The site on large ribosomal subunit protein uL23 poses a mixed chemical problem. An exposed strand edge offers backbone hydrogen bonds, hydrophobic side chains lie beside it, and both acidic and basic residues surround them. A binder has to meet all of these with one folded surface.

Target sequence: MKHVNDIIKAVMTTEKGTTLQERQNRYMVRVAPAANKIEIRKAVEDLFNVTVLAVNTQNYEGRTKVLRNRRTAKAQDWKRAIVTLKAGDKIDLL

Starting minibinder, 65 residues: SMLMEIYELIDEINQTGKFELELLGVHRGYARIYMRDLETGEIEYHLFSFKFAIEVLDELLAANQ

Here is the predicted structure of the unmutated complex.
């Protein structure tokens, strides 16, 4: 199994009052493109000590970069996961 | 270290006058970063792995030289 840091790239937490977090207990997580839902669930549960009820994934296209020689390059693709946590569990690193 | 590089990037970005960034904390190789866009007033909180943080901050600095 890949290391947690190889799977979870970022978690977006929003300014206080985000309705997604409060309404549905769902978090947007950036993950490695090769990560599957089983790996994502385990990584989130291990890293944040929470119970994950659902994982939904979406491929995310990397942005195009302009190199100094005027050639273009595409930034690494990302996979986005929306992770739903058990009621009472949260990702809170503030 | 990656953590020192993150601090240096934050400082450089803050010197642009376009963003207010702050490292709020570190947990298991992840950095909690406050980001305020000074033109729009938008505030975001991000938890980035150290490696991803460096990539994101490096791109942000390059875009706002």
């Amino acid at each position: 199994m890949k290391h947690v840091n190889d799977i979870i790239k970022a978690v977006m937490t929003t300014e206080k009052g985000t309705t997604l977090q409060e309404r549905q207990n769902r978090y947007m997580v950036r993950v490695a493109p090769a990560a599957n839902k089983i790996e994502i669930r385990k990584a989130v549960e291990d890293l944040f000590n929470v119970t994950v009820l659902a994982v939904n994934t979406q491929n995310y296209e990397g942005r195009t970069k302009v190199l100094r020689n005027r050639r273009t390059a595409k930034a690494q693709d990302w996979k986005r996961a929306i992770v739903t946590l058990k009621a009472g569990d949260k990702i809170d690193l503030l | 270290s990656m953590l020192m590089e993150i601090y240096e990037l934050i400082d450089e970005i803050n010197q642009t006058g376009k963003f207010e960034l702050e490292l709020l904390g570190v947990h298991r190789g992840y950095a909690r970063i406050y980001m305020r866009d000074l033109e729009t007033g938008e505030i975001e909180y991000h938890l980035f792995s150290f490696k991803f943080a460096i990539e994101v901050l490096d791109e942000l600095l390059a875009a706002n030289q």

All structures here are computed, and every outcome is a prediction drawn from the modelled interface rather than a measurement.

At the start, binder strand 3 pairs with the backbone of target K9, V11 and T13. Strand 2 and the loop before it reach the target's helices, and binder helix 2 meets target K9, A10 and K65. Each variant is made from and compared with the template, the best design so far.

## Variant 1

The mutations are R28W, R32M, S49L and E59W. Binder R28 and E59 form salt bridges with target D46 and K65 respectively, R32 hydrogen-bonds to target T13, and S49 pairs with the backbone of target K9. The set is predicted to be deleterious and is dropped. No reliable binding arrangement emerges. Replacing polar partners with hydrophobic groups is a plausible cause, but no single mutation can be blamed.

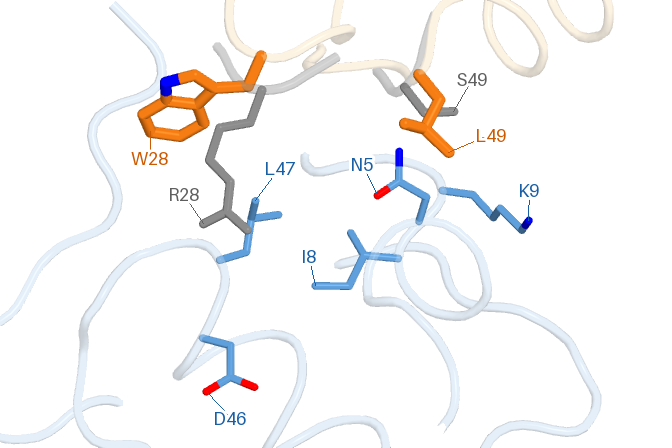
R28W and S49L near target K9, D46 and L47, with old side chains gray, new ones orange and target residues blue. Here and below, any dashes link polar atoms that lie close in one sampled model; the description keeps to bonds found in a majority of the models.

## Variant 2

F52Y adds a hydroxyl to a helix 2 ring that rests against target K9 and A10. The prediction is neutral, so the template stays. Y52 keeps those contacts and adds packing and a hydrogen bond with target R30, while binder L47 loses target L93. The gain and loss may offset each other.

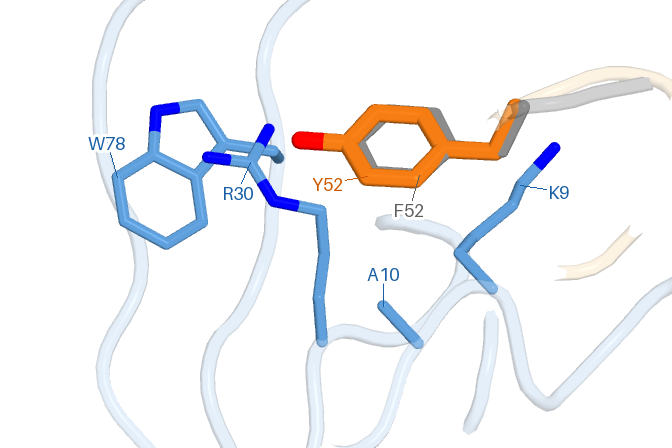
F52Y with target K9, A10, R30 and W78.

## Variant 3

R28I, Y30K, E44K and F52R come together. Binder R28 pairs with target D46, and Y30, on strand 2, hydrogen-bonds to the backbone of target V4 and I8. Binder E44 grazes target M12, and F52 covers target K9 and A10. The modelled interaction gets much weaker, and the binder cannot be placed with confidence. Exchanging aromatic rings for positive charges near target K9 may contribute.

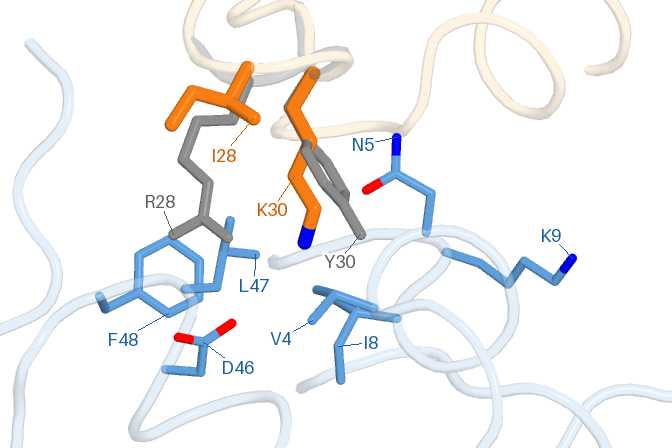
Y30K and R28I laid onto the template's pose, near target V4, I8, D46 and L47.

## Variant 4

R28H alters the loop arginine that engages both the side chain and backbone of target D46 and lies against target L47. It is predicted to be deleterious. H28 only brushes target N5, and binder L47 loses target L93. New contacts from binder L9 and E12 to target R68, and from Y30 to target N5, do not compensate. Histidine probably lacks the reach and charge to hold D46.

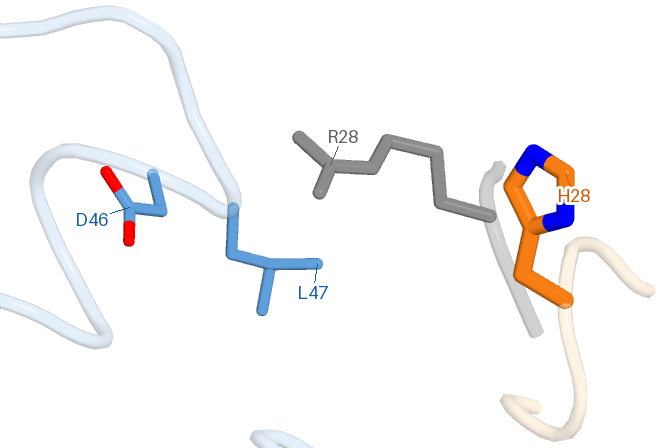
R28H beside target D46 and L47.

## Variant 5

This variant combines Y30F, F48L, F52V and E55S. Binder Y30 bonds to the target backbone, F48 and F52 both touch target A10, and E55 has no lasting partner. The predicted effect is strongly deleterious, with no dependable pose to inspect. Losing the Y30 hydroxyl and shrinking two rings could both matter.

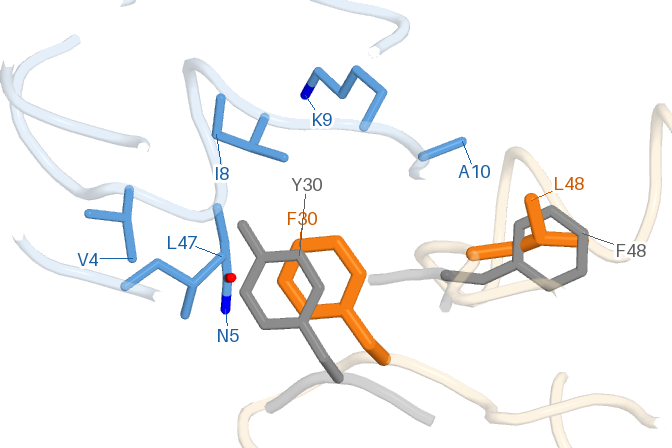
Y30F and F48L near target V4, I8, A10 and L47.

## Variant 6

D37R reverses the charge of a strand 2 residue that has no persistent contact with the target. The modelled interaction gets stronger, and this becomes the template. R37 also finds no partner, but binder D58 now packs against target R68, and E59 against target K65. The effect appears indirect, and the contacts do not show how it arises.

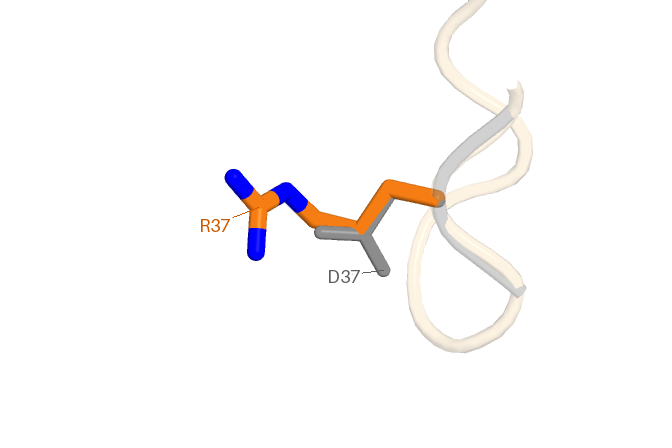
D37R, with no target residue close enough to draw.

## Variant 7

L47I, F52L and D58P alter strand 3 and helix 2. Binder L47 pairs with the backbone of target V11 and contacts target F48 and L93. Binder F52 touches target K9, A10 and R30, and D58 forms a salt bridge with target R68. The combination is predicted to be strongly deleterious. I47 keeps the pairing but trades packing with target F48 for V11, L52 retains only target K9, and P58 loses R68. Proline may also distort the helix.

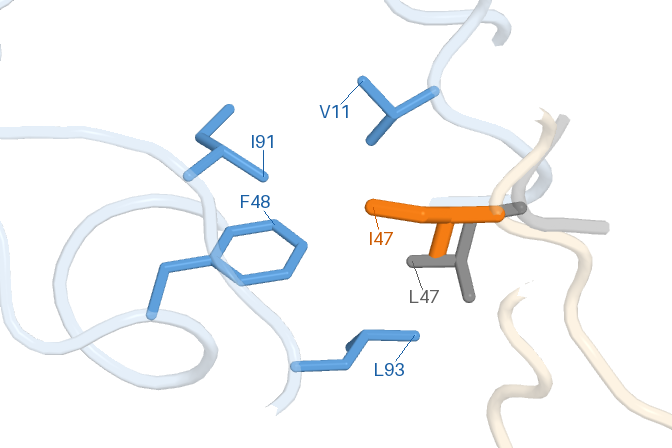
L47I among target V11, F48, I91 and L93.

## Variant 8

The mutations are I43V, S49A, F52Y and A62V. On strand 3, I43 skims target T14 and E15, and S49 pairs with target K9. On helix 2, F52 contacts target K9, A10 and R30, and A62 meets target V66 and L67. The set is predicted to be beneficial, and all four enter the template.

V43 gains a backbone hydrogen bond and packing with target E15, and A49 adds packing against target K9. Y52 hydrogen-bonds to target R30, and V62 reaches target R68. The longer strand pairing plausibly helps, though the credit cannot be divided, and F52Y alone was neutral on the earlier template.

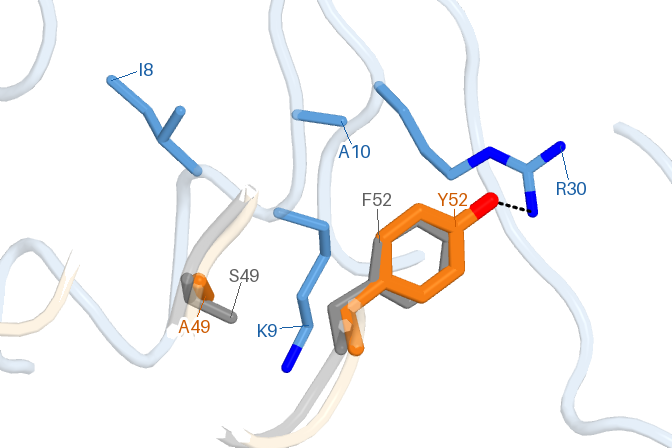
F52Y and S49A with target I8, K9, A10 and R30.

## Variant 9

E55H replaces a helix 2 glutamate that has no stable target partner. The modelled interaction weakens, although H55 gains a hydrogen bond to target K65. The contacts do not explain this result. One possibility is that the negative charge helps at a distance, near target K65 and R68.

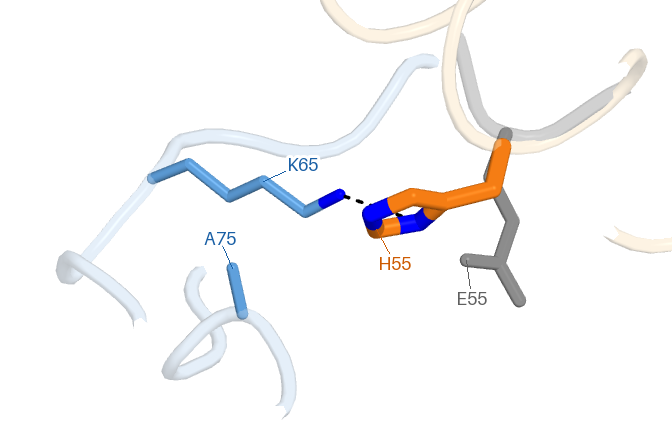
E55H near target K65 and A75.

## Variant 10

L24R, Y45E, E59W and L61K are applied together. Binder Y45 pairs with target T13 and lies against target L93 and L94, while E59 contacts target K65. Binder L24 and L61 lightly touch target L93 and R68 respectively. The result is predicted to be deleterious.

The binder shifts. E45 bonds to target T13 and T14 but leaves the leucines, V43 loses target E15, and D58 no longer packs against target R68. W59 touches target K65 and A73, while R24 and K61 have no steady partners. Disturbed strand pairing is a likely contributor.

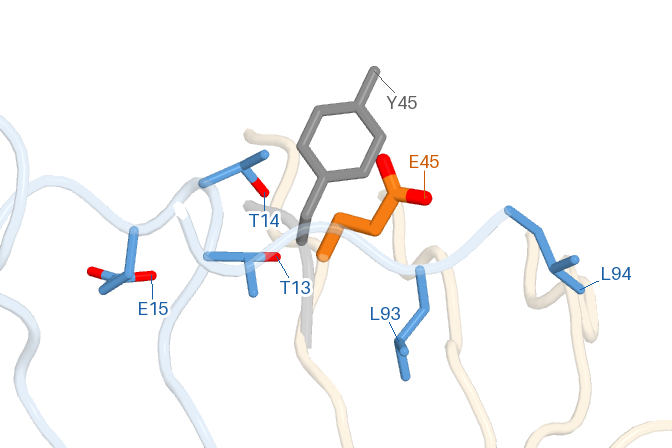
Y45E with target T13, T14, E15, L93 and L94.

## Variant 11

E12Q, Y34R and K51G fall in helix 1, strand 2 and helix 2, at positions without sustained target contact. Together they are predicted to be beneficial and are carried forward. None of the new residues engages the target, although binder Y45 gains packing with target E15. A subtle adjustment of the fold is possible, but the cause remains unclear.

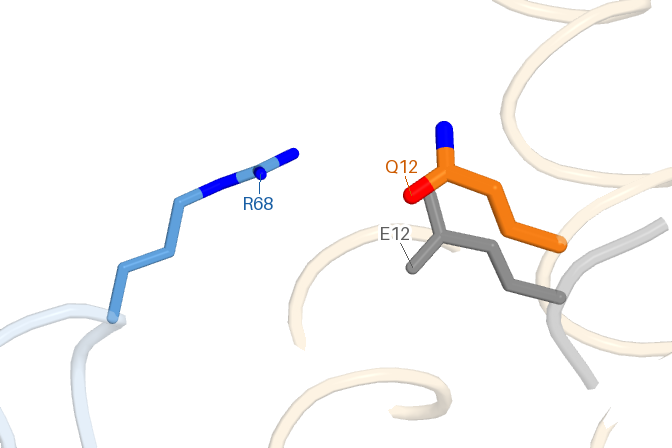
E12Q with target R68.

## Variant 12

D58L replaces the helix 2 aspartate that lies against target R68 and forms a salt bridge with it. The modelled interaction gets weaker. L58 makes no lasting contact, and binder V62 also loses R68. The carboxylate probably holds this loop arginine where the valine can meet it.

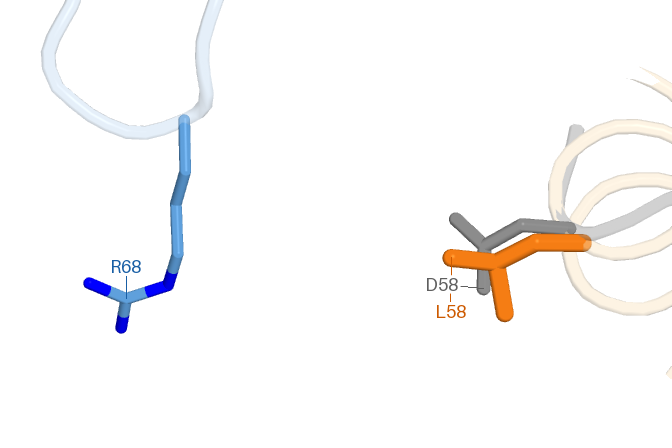
D58L beside target R68.

## Variant 13

This variant carries R28M, Y30I, R32V and E44D. Binder R28 bonds to target N5 and D46, Y30 to the backbone of target V4 and I8, and R32 to the backbone of target L94. Binder E44 leans on target M12. The prediction is strongly deleterious.

M28 touches target V4 and L47, I30 touches target N5 and L47, and V32 touches target L93 and L94, while D44 keeps M12. The polar bonds at 28, 30 and 32 are gone, and hydrophobic packing apparently does not replace them.

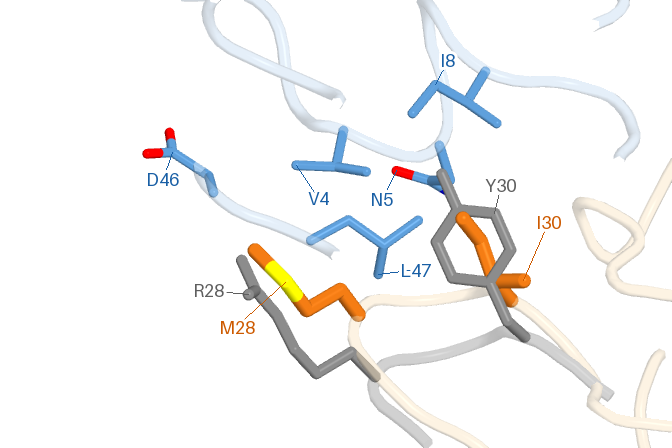
Y30I and R28M near target V4, N5, I8, D46 and L47.

## Variant 14

F48L trims the strand 3 side chain that sits against target A10. It is predicted to be neutral, and the template keeps F48. Leucine makes the same contact, suggesting that an aromatic ring is not required here.

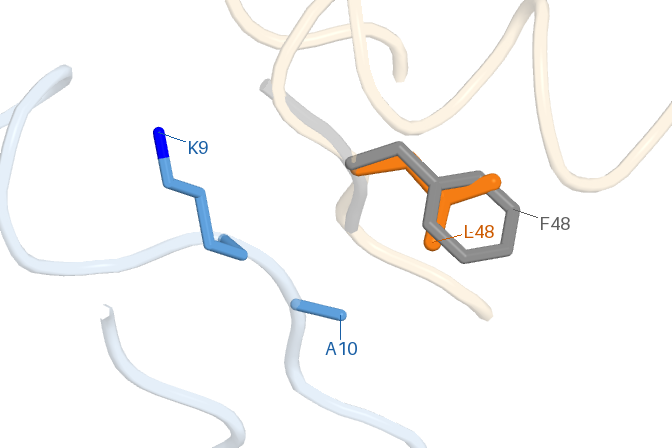
F48L beside target K9 and A10.

## Variant 15

E44P, F48R and V62N change residues that contact target M12, A10 and the V66/R68 pair, respectively. The modelled interaction becomes far weaker, and no trustworthy pose is found. Proline could disrupt the pairing strand, arginine could be repelled by target K9, and asparagine may suit target V66 poorly. These effects cannot be separated.

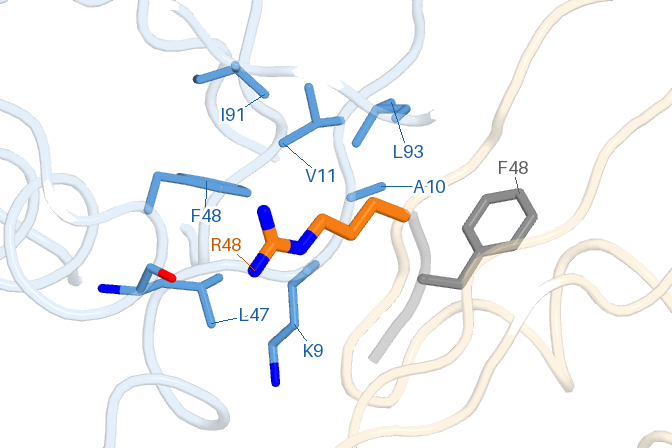
F48R laid onto the template's pose, near target K9, A10 and V11.

## Variant 16

The mutations are H27F, Y30L and V56T. Binder H27 just reaches target L47, Y30 bonds to the backbone of target V4 and I8, and V56 has no regular target contact. They are predicted to be strongly deleterious. F27 and L30 both settle against target L47 and F48, but the tyrosine's hydrogen bonds disappear, as does the salt bridge from R28 to target D46. Those polar losses probably outweigh the new packing.

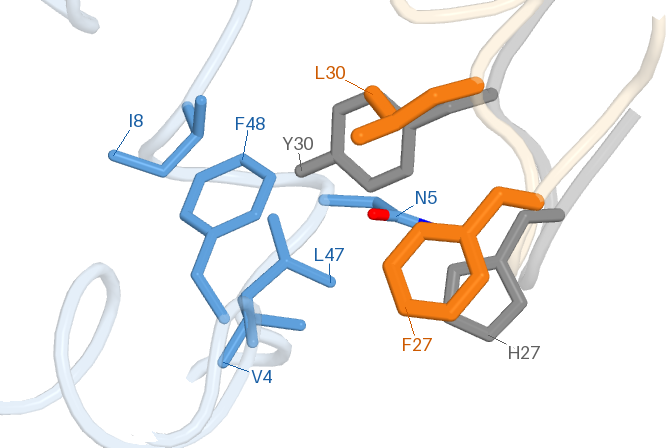
Y30L and H27F with target V4, N5, I8, L47 and F48.

## Variant 17

E44H and H46I change the strand 3 residues touching target M12, and V62Y enlarges the residue against target V66 and R68. A weaker interaction is predicted. All three keep their partners, and binder R32 gains packing with target L93, so the contacts offer no clear explanation.

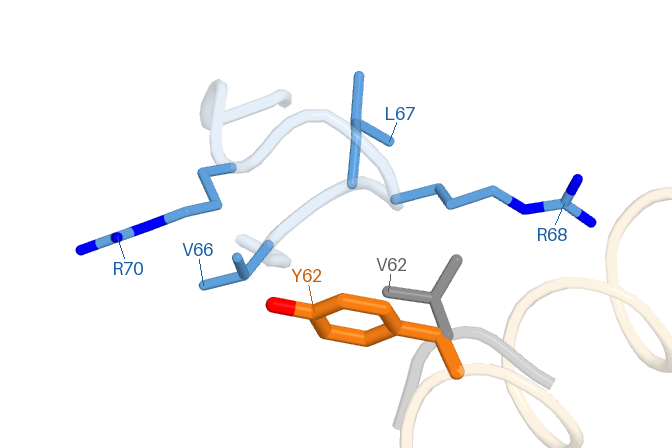
V62Y near target V66, L67, R68 and R70.

## Variant 18

Y30L now appears alone. The tyrosine bonds to the backbone of target V4 and I8 and nestles against target N5, I8 and L47. The mutation is predicted to be deleterious. L30 contacts target L47 and F48 without those hydrogen bonds, and binder E44 loses target M12. A new bond from binder H27 to the backbone of target L47 does not make up the difference. This spot seems to favor a ring tipped with a hydroxyl, consistent with every other replacement of Y30.

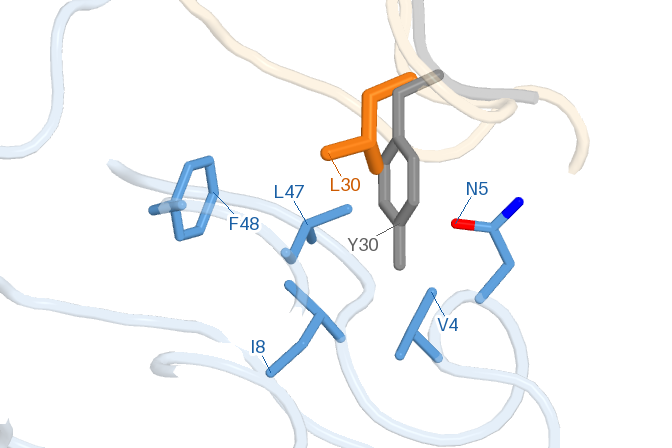
Y30L among target V4, N5, I8, L47 and F48.

## Variant 19

R32M, Y45S, H46I and Y52Q are combined. Binder R32 bonds to the backbone of target L94, Y45 covers target E15, L93 and L94, H46 touches target M12, and Y52 engages target K9, A10 and R30. The modelled interaction gets weaker, and the template is retained.

M32 rests against target T13, and I46 keeps M12. S45 preserves the pairing with target T13 but loses the ring's packing, Q52 only grazes target K9 and R30, and binder D58 releases target R68. Reduced aromatic coverage is probably part of the cost.

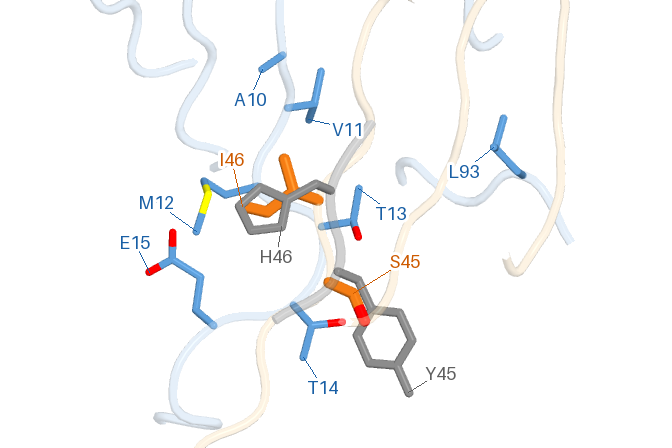
Y45S and H46I with target M12, T13, E15 and L93.

## The resulting design

Variant 11 is the best overall, with a much stronger predicted interaction than the starting design. It carries D37R from variant 6, then I43V, S49A, F52Y and A62V from variant 8, and its own E12Q, Y34R and K51G. Its interface is modelled with confidence.

Final sequence: SMLMEIYELIDQINQTGKFELELLGVHRGYARIRMRRLETGEVEYHLFAFGYAIEVLDELLVANQ

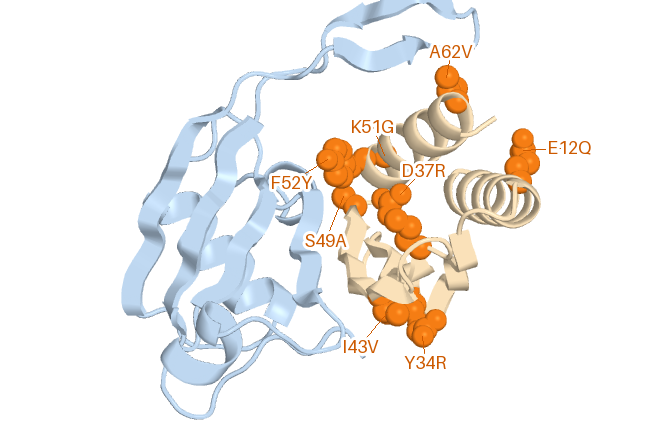
The final complex, with the target pale blue, the binder pale orange and side chains that differ from the start as orange spheres.

## What the target favors

The predictions favor a continuous paired strand, with binder V43, Y45, L47 and A49 bonded to the backbone of target E15, T13, V11 and K9. In the preferred design, the Y45 ring covers target L93 and L94, and binder L47 reaches target F48 and L93. Binder position 48 accepts phenylalanine or leucine, and position 52 accepts phenylalanine or tyrosine.

Around that strand, single mutations support three specific side chains: arginine at 28 for target D46, tyrosine at 30 for the backbone of target V4 and I8, and aspartate at 58 for target R68. A compact valine at 62 also appears suitable, though it is tested only in combination. Positions outside the interface, such as 37, can improve the prediction too.

The predictions disfavor trading the polar anchors for hydrophobic side chains, even where new packing appears, and histidine at 55 fares worse despite its added hydrogen bond. With less certainty, because the evidence comes from combined mutations, they also argue against removing the rings at 45 and 52, placing positive charge at 48 or 52, and putting proline in strand 3 or helix 2.